# Side-chain edits in a minibinder designed against the exodeoxyribonuclease 7 small subunit

The target was the small subunit of exodeoxyribonuclease 7 from Eubacteriales. Its binding site was a largely helical surface of hydrophobic side chains interspersed with charged ones.

Target sequence: MKKNSDKEAFTFDKGIERLEQIINDLDQNNVQLEQSLDLFGEGVKLIKQCNGLLDSAEAKVKVLLENSKGELVVTDQD

Starting binder, 85 residues: DDDDEIKQKIVKRLLKLARLLKKKAEKARDDDDDDDDDDDEIKELKKKAFEKAEELEDAVEENEDPDEIEEKFEEFAEVVKKLKK

Folding the sequences together gives this model.
Amino acid sequence: MKKNSDKEAFTFDKGIERLEQIINDLDQNNVQLEQSLDLFGEGVKLIKQCNGLLDSAEAKVKVLLENSKGELVVTDQD
Amino acid sequence: DDDDEIKQKIVKRLLKLARLLKKKAEKARDDDDDDDDDDDEIKELKKKAFEKAEELEDAVEENEDPDEIEEKFEEFAEVVKKLKK
Repeated sequence: MKKNSDKEAFTFDKGIERLEQIINDLDQNNVQLEQSLDLFGEGVKLIKQCNGLLDSAEAKVKVLLENSKGELVVTDQD
Repeated sequence: DDDDEIKQKIVKRLLKLARLLKKKAEKARDDDDDDDDDDDEIKELKKKAFEKAEELEDAVEENEDPDEIEEKFEEFAEVVKKLKK
């Protein structure tokens, strides 16, 4: 039985898998335009999450610089 | 690094999604056979929905920022919701 911490672990593989699932759902003829909106919107959010993961090393450098100024801090437990 | 390869895989799948959205918008425009009494405004909204779907597809294909892609998608969604009433 999985815990909430697994649900928070987003990975590129999970993002790609979800995108493929969304593509398969949209490819079905029984999906109307409205349902397509929700599915595509989820796909865009997945892409933004994937981009956030790619930028995480760059973002950590920015946080270190701004942390010396006492502003935004991203607290990660390594 | 793997970052560019992963980004390309994601963009390819988003492009496929955008093409499916465009196809759905085109079908919705064509499947609506109430042209007898359709207002020009309704026909224009259907045409605009297709145009927004095309713009969304172009944005994805040209590797635009995901924030801009989301913005174009939201414009498309607003038009489609107006059609639904």

All structures and binding effects described here were computational predictions, not measurements. The binder met the target mainly through its first and third helices. Each candidate was made from, and compared with, the best design up to that point, called the parent sequence. All edited positions belonged to the binder.

## Lysine 24 to glutamine and alanine 77 to leucine

These edits were likely detrimental to binding relative to the parent sequence. Lys24, in the first helix, had hydrogen-bonded to the target backbone at Leu26, Gln28 and Val31, while Ala77, in the third, lay against target Leu37. The candidate could not be placed reliably. Glutamine's shorter reach or leucine's bulk may have been responsible, and neither edit was kept.

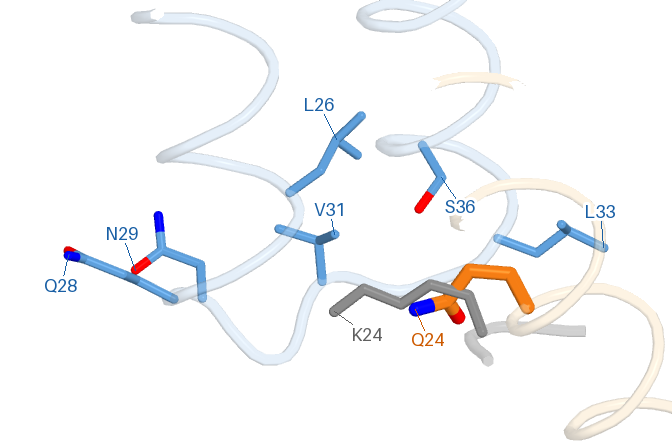
Lysine 24 to glutamine near target Leu26, Gln28 and Val31, with the old side chain gray, the new one orange and target residues blue. These views use one predicted model apiece and draw its polar contacts as dashes; the text goes by what most predictions agree on, which may be fewer bonds.

## Leucine 17 to methionine

According to the structural model, this edit increased binding. Met17, in the first helix, retained leucine's contacts with target Ile22, Ile23, Leu26 and Phe40 and also reached Gly43. The longer, flexible side chain probably filled space left open by the glycine. This candidate became the parent sequence.

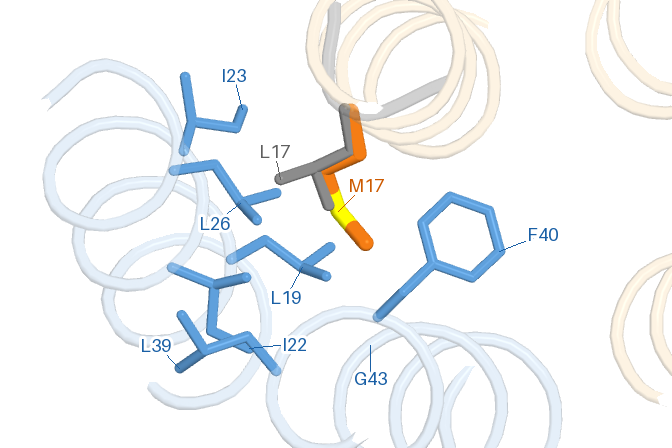
Leucine 17 to methionine among target Ile22, Ile23, Leu26, Phe40 and Gly43.

## Lysine 7 to serine, lysine 16 to valine, methionine 17 to tryptophan and valine 80 to phenylalanine

Predicted binding strength for this candidate was far lower than for the parent sequence, and no dependable complex emerged. The lysines had rested on target Leu54 and Ile23, respectively, and Val80 on target Leu33 and Leu37. Large rings at positions 17 and 80 may have overfilled hydrophobic sites, although no single cause could be isolated. The edits were dropped.

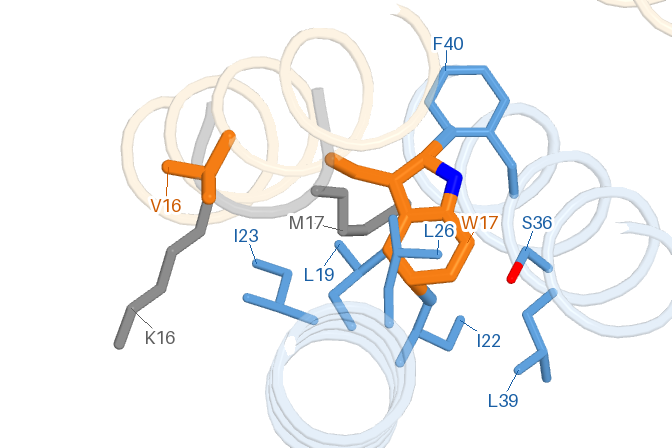
Methionine 17 to tryptophan and lysine 16 to valine near target Ile23, Leu26 and Phe40.

## Alanine 18 to glycine, leucine 21 to phenylalanine, alanine 77 to valine and valine 80 to lysine

Carrying these edits, the binder formed a much weaker predicted interaction than the parent sequence, with an uncertain binding mode. Ala18 and Leu21 had covered target Phe40, and Ala77 and Val80 had covered target Leu37. Glycine tends to destabilize helices and lysine brought charge to a nonpolar patch, but the added bulk could also have contributed. The candidate was discarded.

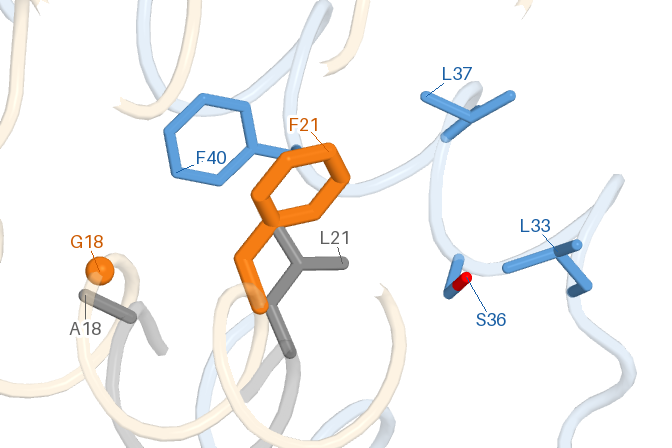
Leucine 21 to phenylalanine and alanine 18 to glycine near target Ser36, Leu37 and Phe40.

## Isoleucine 10 to threonine and alanine 25 to serine

With these edits in place, the binder was predicted to roughly match the parent sequence. Thr10, branched like isoleucine, preserved contacts with target Phe12, Ile47 and Cys50, whereas Ser25 only grazed target Leu33, which alanine had contacted. These small polar groups in the first helix seemed tolerated but were not retained.

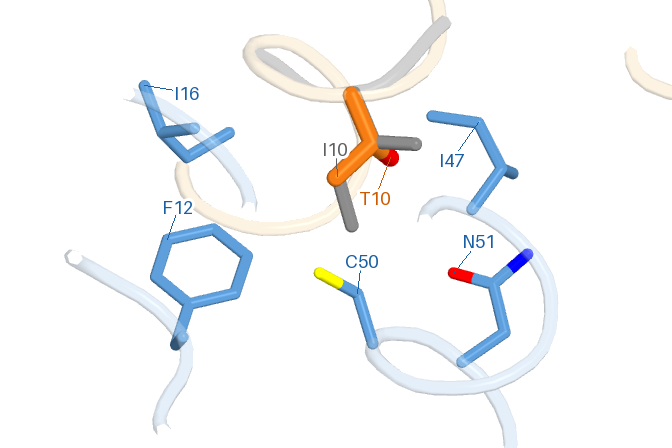
Isoleucine 10 to threonine beside target Phe12, Ile47 and Cys50.

## Arginine 13 to glutamate

Introducing this edit produced a decline in predicted binding. Arg13 had formed a salt bridge with target Glu20 and lain across Ile16, Leu19 and Ile23. Glu13 kept only Ile23 among those hydrophobic partners and placed a negative charge near Glu20. Repulsion and reduced nonpolar coverage plausibly explained the loss, and arginine stayed.

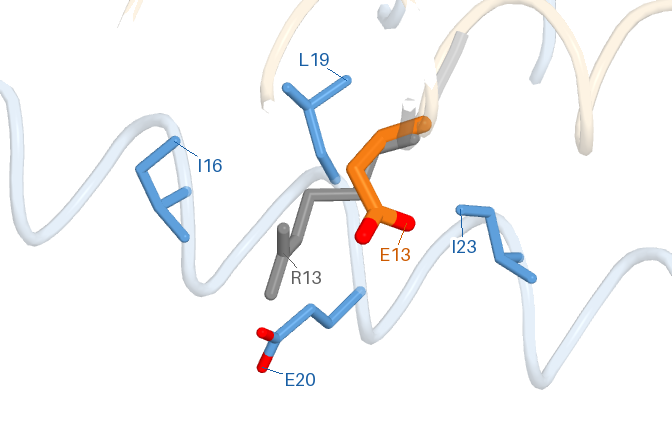
Arginine 13 to glutamate beside target Ile16, Leu19, Glu20 and Ile23.

## Isoleucine 6 to leucine and alanine 28 to valine

This pair was likely beneficial for binding relative to the parent sequence. Leu6 touched target Phe12 and Leu54 as isoleucine had, while Val28 settled against target Leu33, which alanine had scarcely reached. Fuller hydrophobic contact or leucine's greater helix preference may have helped, even though the salt bridge from binder Lys84 to target Glu34 disappeared. Both edits were carried forward.

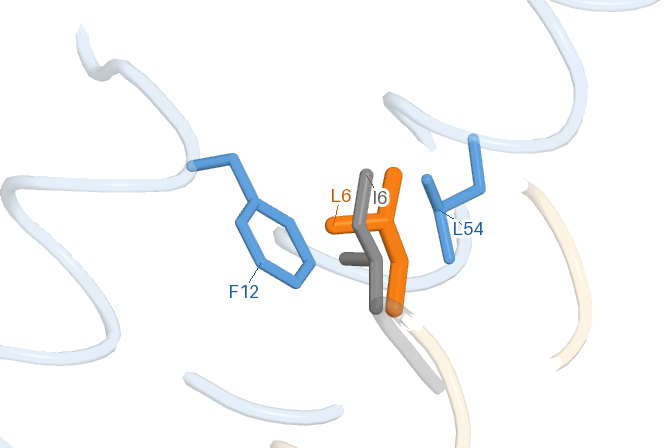
Isoleucine 6 to leucine beside target Phe12 and Leu54.

## Lysine 16 to arginine

According to the structural model, this edit left binding essentially unaffected. Both long, positively charged side chains leaned on target Ile23, and arginine found no new partner. Lysine was retained.

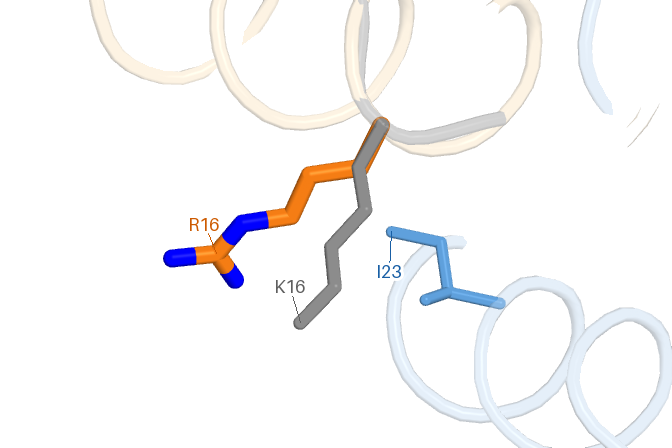
Lysine 16 to arginine beside target Ile23.

## Arginine 13 to leucine and lysine 16 to arginine

Predicted binding strength for this candidate seemed level with the parent sequence. Leu13 gave up the salt bridge to target Glu20 but still covered Ile16, Leu19 and Ile23, and Arg16 again met Ile23. The bridge thus appeared dispensable, although new ones from binder Lys7 and Lys84 to target Glu58 and Glu34 may have compensated. The parent sequence was unchanged.

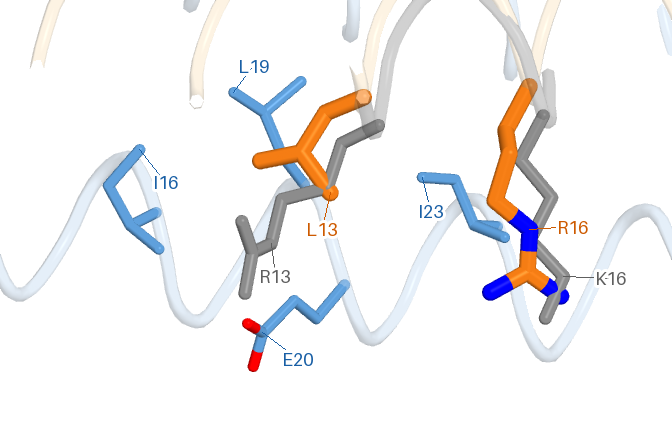
Arginine 13 to leucine and lysine 16 to arginine near target Ile16, Leu19, Glu20 and Ile23.

## Isoleucine 10 to tryptophan, leucine 21 to tyrosine, phenylalanine 73 to glutamate and phenylalanine 76 to valine

Carrying these edits, the binder was predicted to interact far more weakly than the parent sequence, and its placement was unresolved. Phe73 had covered target Leu37, Phe40 and Gly41, and Phe76 had met target Leu33 and Leu37. Replacing those third-helix rings with a charge and a small side chain may have undermined the interface, as may crowding at positions 10 and 21. None of the edits was kept.

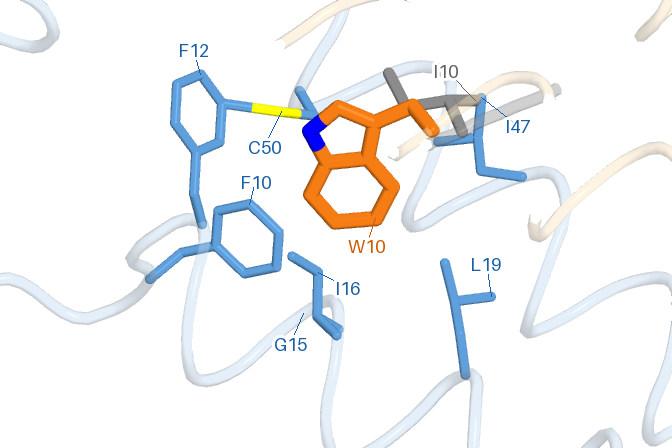
Isoleucine 10 to tryptophan near target Phe12, Ile47 and Cys50.

## Glutamate 70 to histidine and phenylalanine 76 to leucine

With these edits in place, the modelled binder appeared to match the parent sequence. His70 lay against target Val44 and Lys48 without glutamate's salt bridge to the latter. Leu76 kept target Leu37 but lost Leu33, while binder Leu14 and Leu21 gained contacts that perhaps offset the losses. The pair was not adopted.

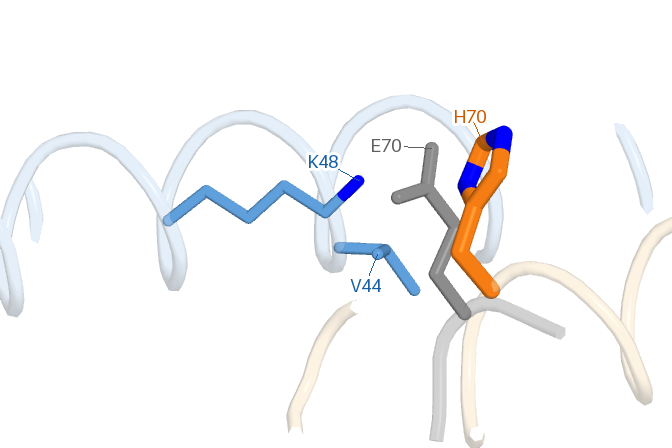
Glutamate 70 to histidine beside target Val44 and Lys48.

## Lysine 7 to arginine, arginine 13 to leucine, proline 66 to valine and lysine 84 to asparagine

Introducing these edits gave an improvement in predicted binding. Arg7 stayed against target Leu54 and added salt bridges to Asp55 and Glu58. Val66, in the third helix, extended proline's contact with target Ile47 to Lys48. Leu13 again covered the hydrophobic patch without bridging to target Glu20, and Asn84 remained beside target Glu34. The charge pairing of Arg7 was a plausible but unisolated contributor. The whole set entered the parent sequence.

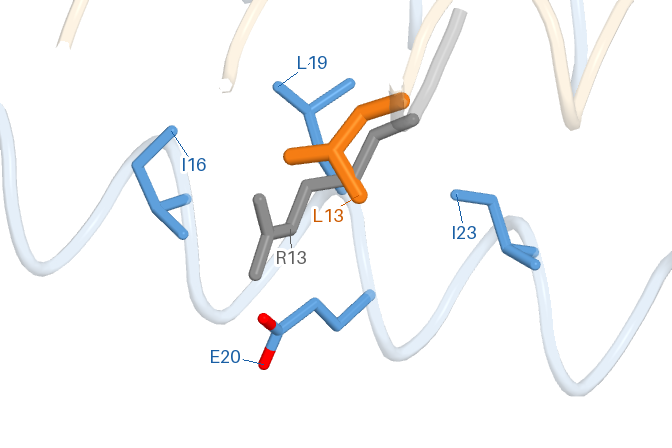
Arginine 13 to leucine beside target Ile16, Leu19, Glu20 and Ile23.

## Aspartate 3 to alanine and lysine 9 to arginine

This pair was likely neutral for binding relative to the parent sequence. Ala3, early in the first helix, touched target Glu58 without aspartate's like charge, and Arg9 kept lysine's salt bridge to target Glu20. The relieved repulsion may have been too peripheral to matter. Neither edit was retained.

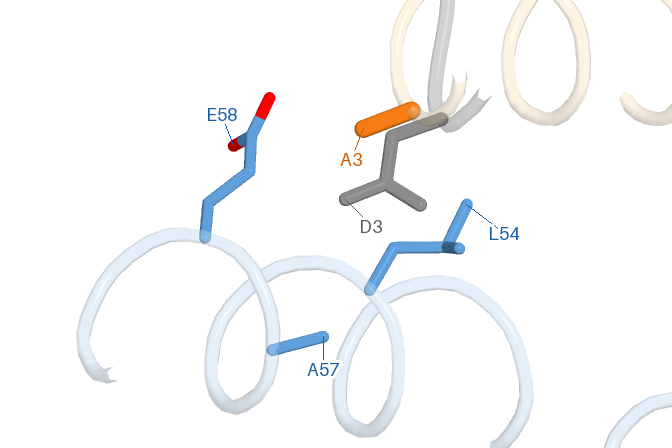
Aspartate 3 to alanine near target Leu54, Ala57 and Glu58.

## Valine 28 to arginine and asparagine 84 to glutamine

According to the structural model, these edits left binding about the same. Arg28 maintained contact with target Leu33 and added a salt bridge to Glu34, which Gln84 touched as asparagine had. Exposed salt bridges compete with water, which may explain the lack of benefit. The parent sequence stood.

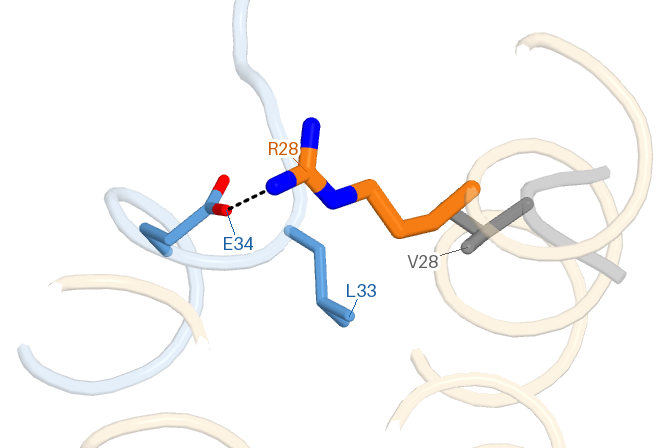
Valine 28 to arginine beside target Leu33 and Glu34.

## Leucine 56 to arginine and glutamate 70 to aspartate

Predicted binding strength for this candidate was far below that of the parent sequence, and no reliable arrangement was found. Leu56 had reached target Phe40 from the second helix, and Glu70 had met target Val44 and paired with Lys48. Since an earlier candidate tolerated losing that pairing, a charge beside Phe40 was the more suspect change, though the shorter aspartate could not be excluded. Both edits were discarded.

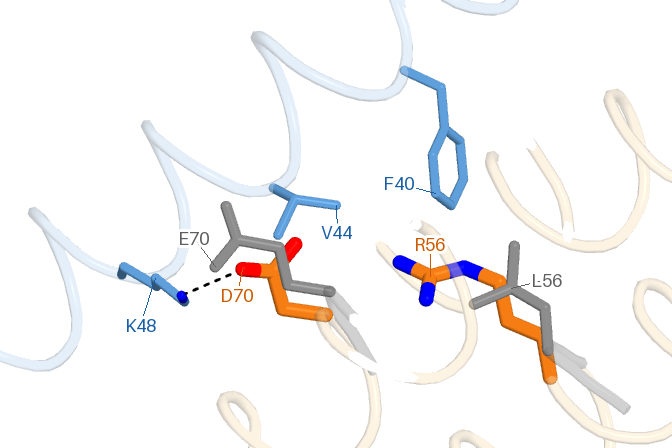
Glutamate 70 to aspartate and leucine 56 to arginine near target Phe40, Val44 and Lys48.

## Leucine 13 to asparagine and leucine 21 to tyrosine

Carrying these edits, the binder formed a far weaker predicted interaction than the parent sequence. Asn13 lost target Ile16 and Leu19, keeping only Ile23. Tyr21 preserved contact with target Ser36 and Phe40 and added hydrogen bonds to the backbone of Ser36 and Leu37. These apparently did not make up for the lost hydrophobic coverage, or the ring itself fitted poorly. Both leucines stayed.

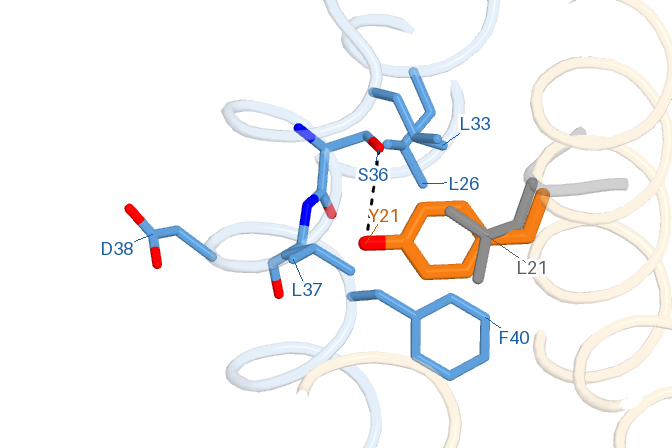
Leucine 21 to tyrosine near target Ser36, Leu37 and Phe40.

## Aspartate 1 to serine and isoleucine 10 to leucine

With these edits in place, the binder was predicted to outbind the parent sequence. Leu10 kept isoleucine's contacts with target Phe12, Ile47 and Cys50 and also reached Asn51. Position 1, in the terminal loop, had no lasting target contact before or after. Leucine's shape was therefore the likelier cause, although it was not tested alone. Both edits were kept.

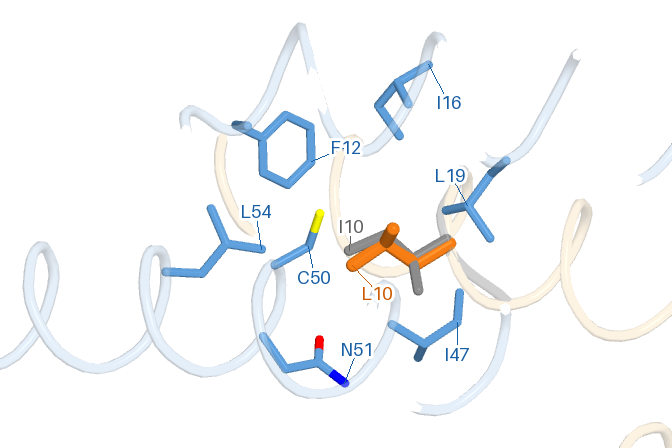
Isoleucine 10 to leucine among target Phe12, Ile47, Cys50 and Asn51.

## The final design and the target's preferences

That candidate was the best overall, with a confidently modelled interface and far stronger predicted binding than the starting binder.

Final sequence: SDDDELRQKLVKLLLKMARLLKKKAEKVRDDDDDDDDDDDEIKELKKKAFEKAEELEDAVEENEDVDEIEEKFEEFAEVVKKLNK

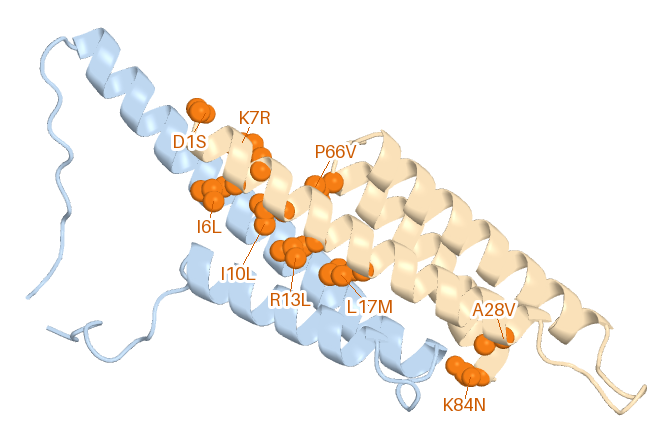
The final complex, with the target pale blue, the binder pale orange and side chains that differ from the start as orange spheres.

The predictions favored moderately sized hydrophobic side chains along the binder's first helix: leucines at 6 and 10 by target Phe12, and flexible methionine at 17 by target Phe40 and Gly43. Position 13 suited leucine or arginine, both able to cover target Ile16, Leu19 and Ile23. Binder Leu21, Leu56 and Phe73 surrounded target Phe40, while Val28, Phe76, Ala77 and Val80 covered the patch formed by target Leu33 and Leu37.

Among polar contacts, the favored design had Lys24 bonding to the target backbone, Arg7 facing target Asp55 and Glu58, and Asp67 and Glu70 facing target Lys48. An extra salt bridge or hydrogen bond did not by itself ensure better predicted binding.

The predictions argued most directly against a negative charge at binder position 13, near target Glu20. Evidence from combined edits also disfavored asparagine there, aromatic rings at 10, 17, 21 and 80, larger side chains at 77, and charges at 56, 73 and 80.